# A nanobody against a cyclophilin-like fold

How can a few antibody loops grip a surface that mixes aromatic rings with charged side chains? Rings offer area to bury, but polar groups stripped of water need new partners. That is the problem posed by this site on a cyclophilin-like fold protein from uncultured Campylobacter sp., whose sequence may represent just one domain.

Target: MIIAQLNEEKFNITLENNKASAEFLTQLPLELSFSDYVHKEKIAHLEKPLSIKHTNGYAPKIGDFFYYSPWGNIGIFYEKQSPASGLVYLGKVDKKLVEKLKNTNSDFKLKIYELK

Starting nanobody: QVQLQESGGGLVQAGGSLRLSCAASGRTSSIKATGWFRKAPGKEREFVAAINLSEDYAYYADSVKGRFAFSRDNAKNTVYLQMNSLKPEDTAVYYCVATKSLGGYFHAPEDWDYWGQGTQVTVSS

Modelled complex:
Amino acid sequence: MIIAQLNEEKFNITLENNKASAEFLTQLPLELSFSDYVHKEKIAHLEKPLSIKHTNGYAPKIGDFFYYSPWGNIGIFYEKQSPASGLVYLGKVDKKLVEKLKNTNSDFKLKIYELK
Amino acid sequence: QVQLQESGGGLVQAGGSLRLSCAASGRTSSIKATGWFRKAPGKEREFVAAINLSEDYAYYADSVKGRFAFSRDNAKNTVYLQMNSLKPEDTAVYYCVATKSLGGYFHAPEDWDYWGQGTQVTVSS
Repeated sequence: MIIAQLNEEKFNITLENNKASAEFLTQLPLELSFSDYVHKEKIAHLEKPLSIKHTNGYAPKIGDFFYYSPWGNIGIFYEKQSPASGLVYLGKVDKKLVEKLKNTNSDFKLKIYELK
Repeated sequence: QVQLQESGGGLVQAGGSLRLSCAASGRTSSIKATGWFRKAPGKEREFVAAINLSEDYAYYADSVKGRFAFSRDNAKNTVYLQMNSLKPEDTAVYYCVATKSLGGYFHAPEDWDYWGQGTQVTVSS
């Protein structure tokens, strides 16, 4: 089970069963600094890029946990966003986290770790 | 800061080739990605190609995949766009772009910090 911790609050992340998510899992625990992108996403740079490079992308949904392979960014969609080549679906975050992020107006850190 | 200078545009017949160059000067060590956009009359700026400078391969718009090839010469702070099998639809002003920040998306013109002046490519039938 994957936890995203914002200060003292803990939220679940459910990882998809795919190669990119498995690679991300091997890097845990992580502490990442997130910033806002265009009032739709919270993104952080992943220093150790995942191996996936070329993708046709997909149409994101609110609550998706994603990787953007061209830039090595990881993120969470909290509003509707257009599809983009290079997007990689990693899983979903708890909808309570989505609501929290909608109301977060400054940069923040998430501690992401596996329980067990 | 960073200046970008394109060259190599011109008039070419359909099926022909051109090679665009973009020389970067100024504080180029801060650049993390470079690429190309184009603007045709009556259309919005369109992503063509880009590279994350920490990597060895480029990303392309679907409309140019297989026909255009991006390359770079780090010693000269120069990137190139080899354009083959040109079509009238490729007619546009081509802009070299660069960014210091890897936020957002390579297709989004707003996410690129520096823009060249553009070079005209005209493909006649």

All structures and binding effects described here come from prediction rather than measurement. Numbering runs sequentially along each chain, not by an antibody scheme. Edits are always in the binder, and each mutant is made from and compared with the working design, the best so far.

## The edges of the binding surface

What does D111A do in CDR3?

Prediction: The mutant ranks far lower. D111 lies against target Y37 and hydrogen-bonds to it, whereas alanine makes no lasting contact. The carboxylate probably anchors this part of the loop.

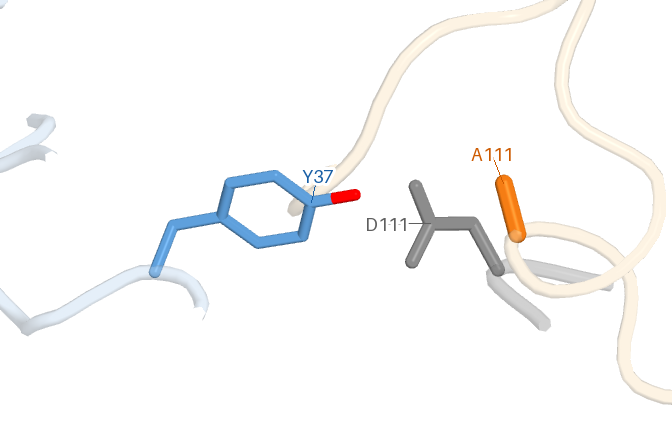
D111A beside target Y37, with the old side chain gray, the new one orange and target residues blue. Each close-up shows one of several predicted models, with close polar atoms joined by dashes; the description keeps to bonds found in a majority of the models.

How does Y59E/A108V fare?

Prediction: It ranks far lower, with no reliable placement on the target. In CDR2, Y59 rests against target H54 and P70, while A108 in CDR3 only grazes target Y37. Trading a ring for a charge may be the costlier edit, but the pair leaves that open.

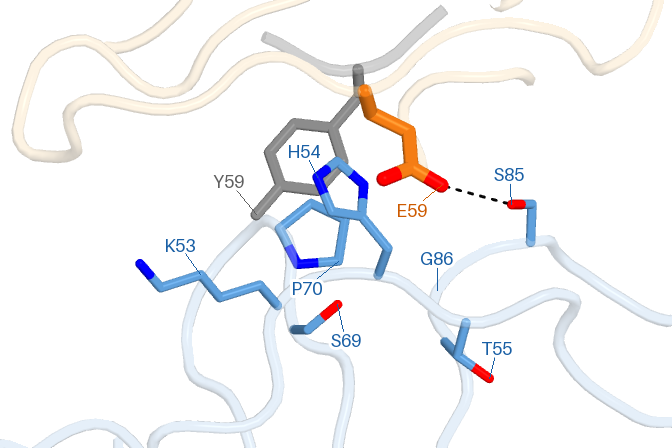
Y59E near target K53, H54 and P70.

## The CDR3 loop

What follows from G103N/G104Y?

Prediction: The ranking falls steeply, and the pose becomes uncertain. Both glycines skim target I43, W71 and N73, and G104 also approaches target Y37 and Y68. New side chains could crowd this space or disfavor a bend that glycine permits.

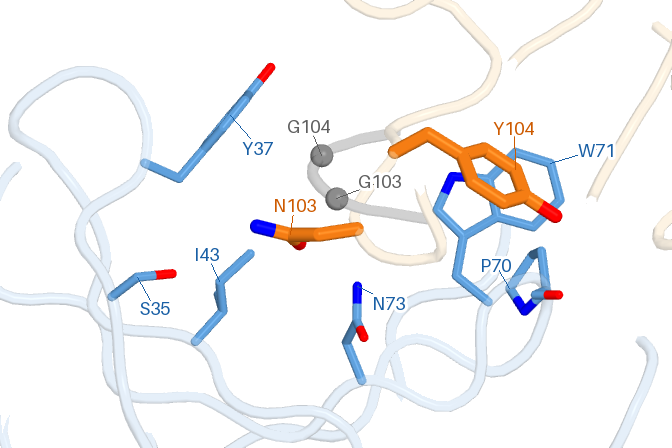
G103N/G104Y laid onto the earlier design's pose, near target Y37, I43, W71 and N73.

What about G104F/Y105I?

Prediction: This mutant ranks much lower and has no dependable binding geometry. Y105 contacts target Y37, E41, Y68, A84 and L87, and hydrogen-bonds to E41. Isoleucine lacks both its ring and its hydroxyl, although bulk at 104 could also be responsible.

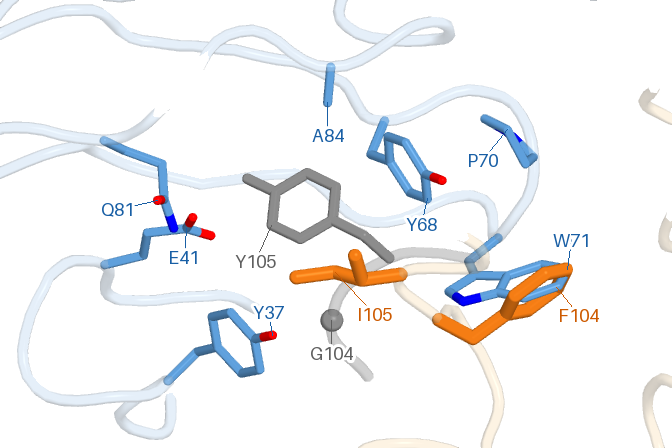
G104F/Y105I laid onto the earlier design's pose, near target Y37, E41, Y68 and W71.

How does H107D compare?

Prediction: It ranks far below the working design, and its position on the target is unresolved. H107 leans on target A84. Aspartate may place a charge awkwardly beside that methyl group, though one small contact hardly explains so large a loss.

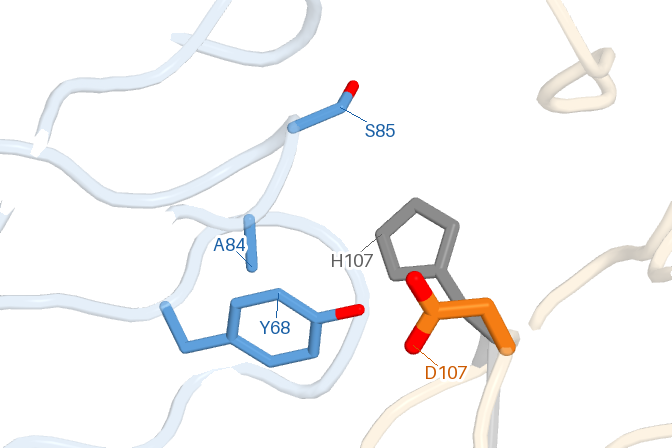
H107D laid onto the earlier design's pose, near target Y68, A84 and S85.

Where does L102F/G104P land?

Prediction: Far lower, without a trustworthy pose. L102 touches target W71, and its backbone hydrogen-bonds to target N73. Phenylalanine needs more room, while proline restricts the backbone at 104, so either might distort the loop.

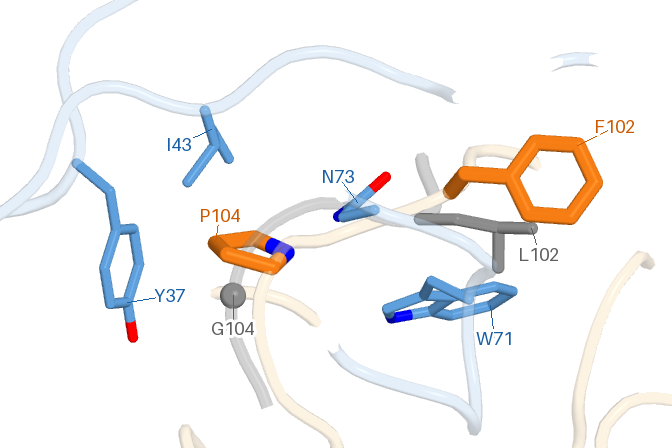
L102F/G104P near target Y37, I43, W71 and N73.

What is the effect of F106Y?

Prediction: The mutant ranks higher and becomes the working design. Like phenylalanine, tyrosine lies against target P70 and W71 and makes a backbone hydrogen bond to target Y68. These unchanged contacts do not explain the gain.

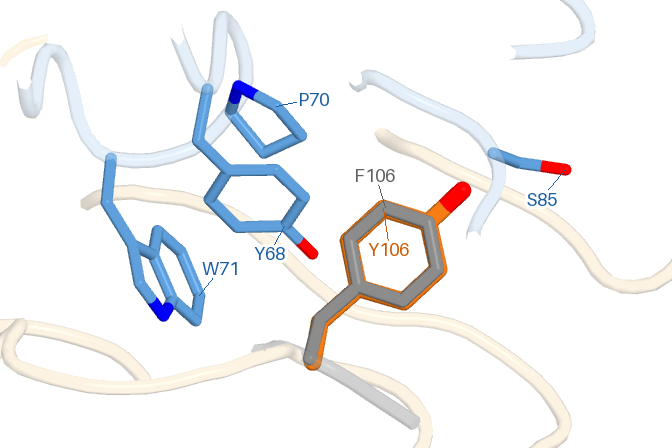
F106Y beside target Y68, P70, W71 and S85.

## CDR2 alongside CDR3

What happens with Y57S/L102R?

Prediction: It ranks much lower, and no convincing complex emerges. Y57 in CDR2 covers target K53 and H54, which serine may be too short to reach. Arginine also puts a charge where leucine meets target W71, and the two effects cannot be separated.

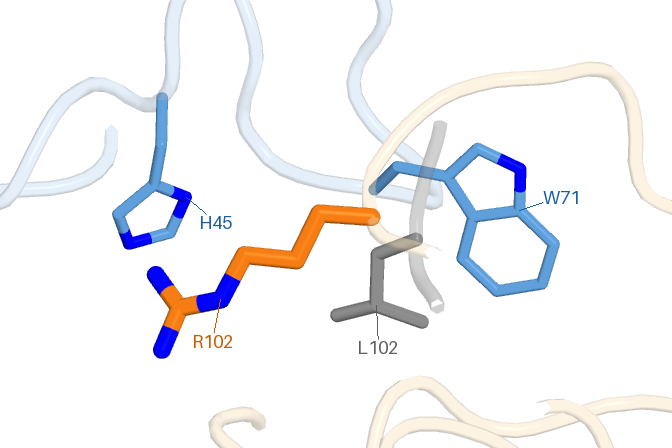
L102R near target H45 and W71.

How does S54K/G103H perform?

Prediction: This pair ranks higher, and both edits are carried forward. In CDR2, S54 has no persistent contact, while lysine just reaches target E47, an opposite charge. H103 settles against target Y37 and I43, where glycine offered only glancing contact. The added ring plausibly helps, but neither edit is tested alone.

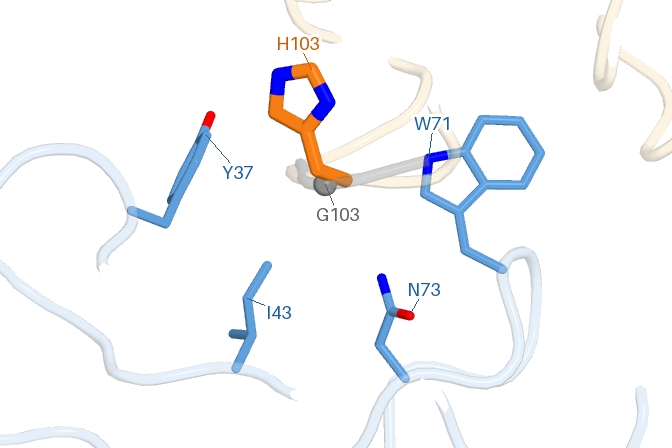
G103H beside target Y37, I43, W71 and N73.

What does D111Y do?

Prediction: The mutant ranks far lower. Tyrosine only brushes target Y37 and loses aspartate's hydrogen bond. Binder Y57 and G104 gain hydrogen bonds to target H54 and W71, respectively, while binder Y59 loses one to the target K53 backbone. Since alanine also loses the Y37 bond, polar fit seems to matter more here than bulk.

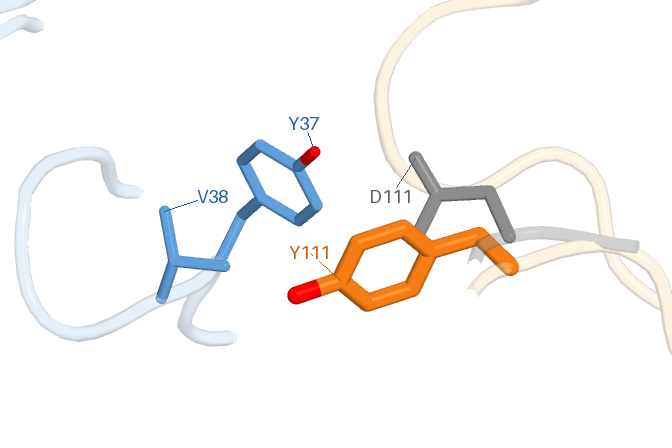
D111Y beside target Y37 and V38.

## Around target P70 and W71

How does N52P/Y59N fare in CDR2?

Prediction: It falls far down the ranking. P52 still touches target W71 and N59 still touches target P70, but two hydrogen bonds to the target backbone disappear: N52 to P70, and Y59 to K53. Proline cannot donate a hydrogen bond, and asparagine is probably too short to replace tyrosine.

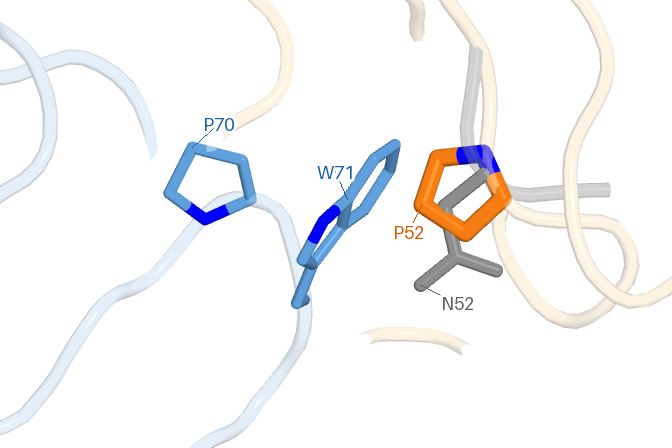
N52P beside target P70 and W71.

What comes of Y106V?

Prediction: It ranks about level, so Y106 stays. Valine keeps the contacts with target P70 and W71 and the backbone bond to target Y68, although binder Y59 loses its bond to target K53. A ring appears to be optional at 106.

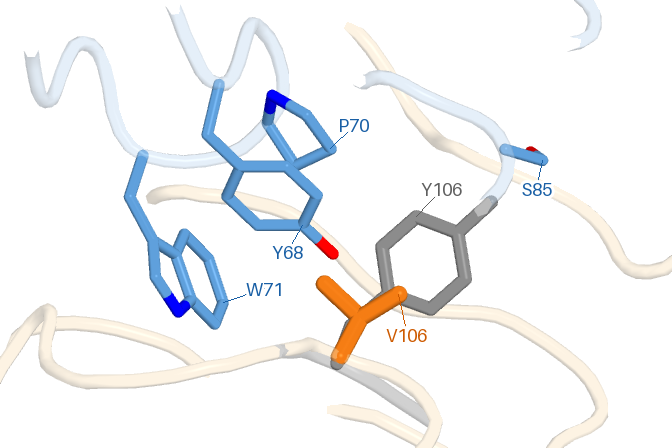
Y106V beside target Y68, P70, W71 and S85.

Where does E55W/A108V land?

Prediction: It ranks higher and becomes the working design. In CDR2, E55 gives up a salt bridge with target K53, while tryptophan spreads across target P49, K53, P70 and W71. V108, like alanine, only grazes target Y37. Binder L102 now touches target H45 and moves its backbone bond there from target N73. The broad indole surface is the likelier source of the gain, though it is not isolated.

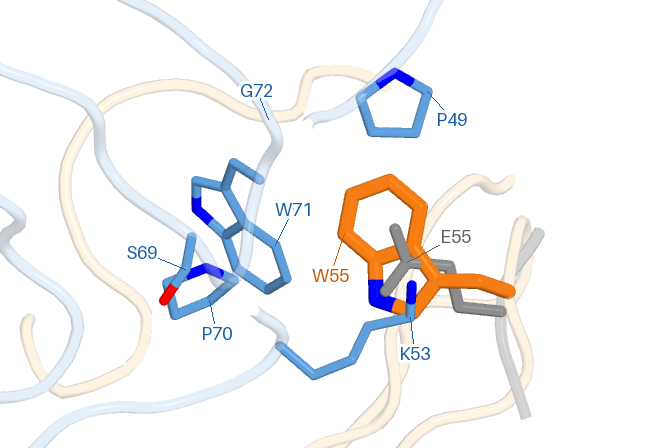
E55W among target P49, K53, P70 and W71.

What about W55Y/Y105V?

Prediction: The mutant ranks far lower, and its docking is uncertain. Tyrosine offers less surface than W55 for the patch around target P49 and P70. Valine cannot supply Y105's broad contact or its hydrogen bond to target E41. Either loss could be decisive.

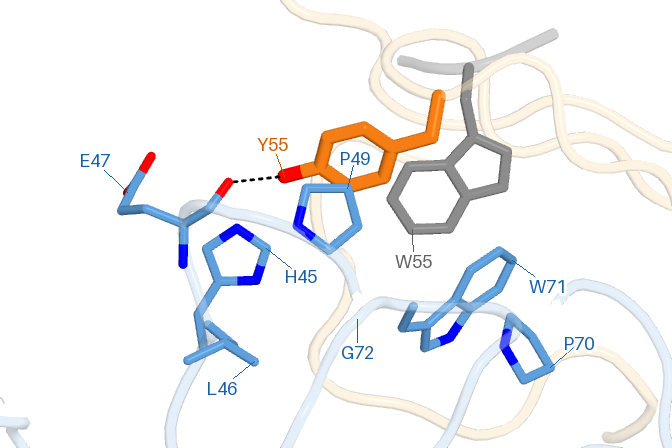
W55Y near target P49, P70, W71 and G72.

How does L102I/Y106K compare?

Prediction: Its rank is much lower. I102 still touches target H45 and W71 but loses the backbone bond to H45. K106 keeps only target W71, losing P70 and the bond to Y68. Binder W55 and Y57 gain contacts with target G72 and S69, respectively, but binder Y59 loses its K53 bond and binder W112 leaves W71. Branching at 102 or charge at 106 may shift the loop.

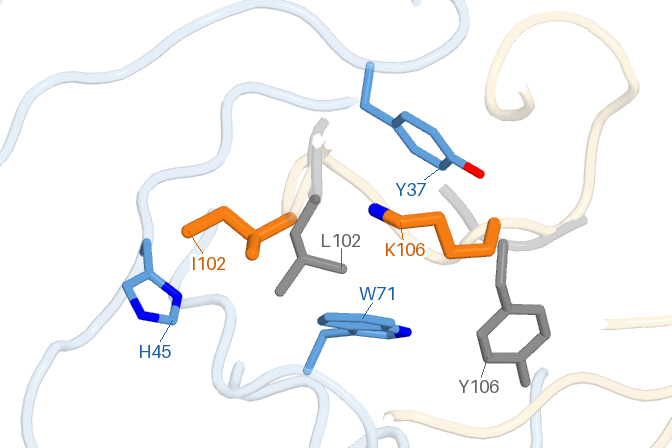
L102I/Y106K near target Y37, H45 and W71, with the old binder laid onto the new pose.

## The whole interface

The best design carries S54K/E55W/G103H/F106Y/A108V. It ranks far higher than the start, and its interface is predicted with confidence.

Final nanobody: QVQLQESGGGLVQAGGSLRLSCAASGRTSSIKATGWFRKAPGKEREFVAAINLKWDYAYYADSVKGRFAFSRDNAKNTVYLQMNSLKPEDTAVYYCVATKSLHGYYHVPEDWDYWGQGTQVTVSS

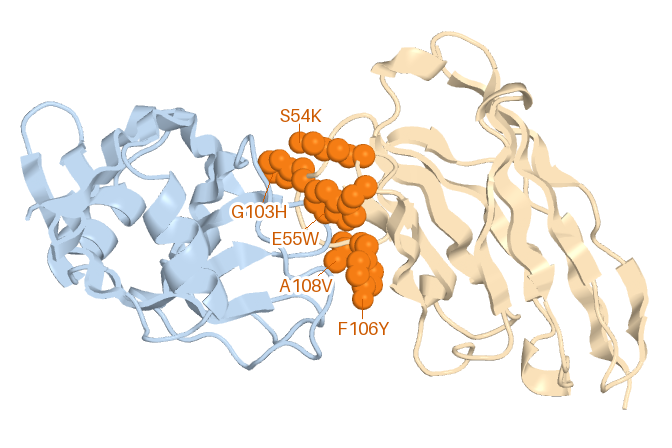
The final complex, with the target pale blue, the binder pale orange and side chains that differ from the start as orange spheres.

The predictions favor surrounding target W71, here with binder A33, N52, W55, L102, Y106 and W112. They favor a broad ring at binder 55 and an uncharged side chain with a nonpolar face at 106, where tyrosine and valine rank alike. Histidine fits at 103, against target Y37.

Polar anchors appear to matter too: binder D111 to target Y37, Y105 to E41, N52 to the P70 backbone, and the tyrosines at 57 and 59 to H54 and the K53 backbone.

The clearest edits to avoid are alanine or tyrosine at 111 and aspartate at 107. The predictions also favor keeping binder N52, Y57, Y59, L102, G104 and Y105, though that evidence comes entirely from paired edits.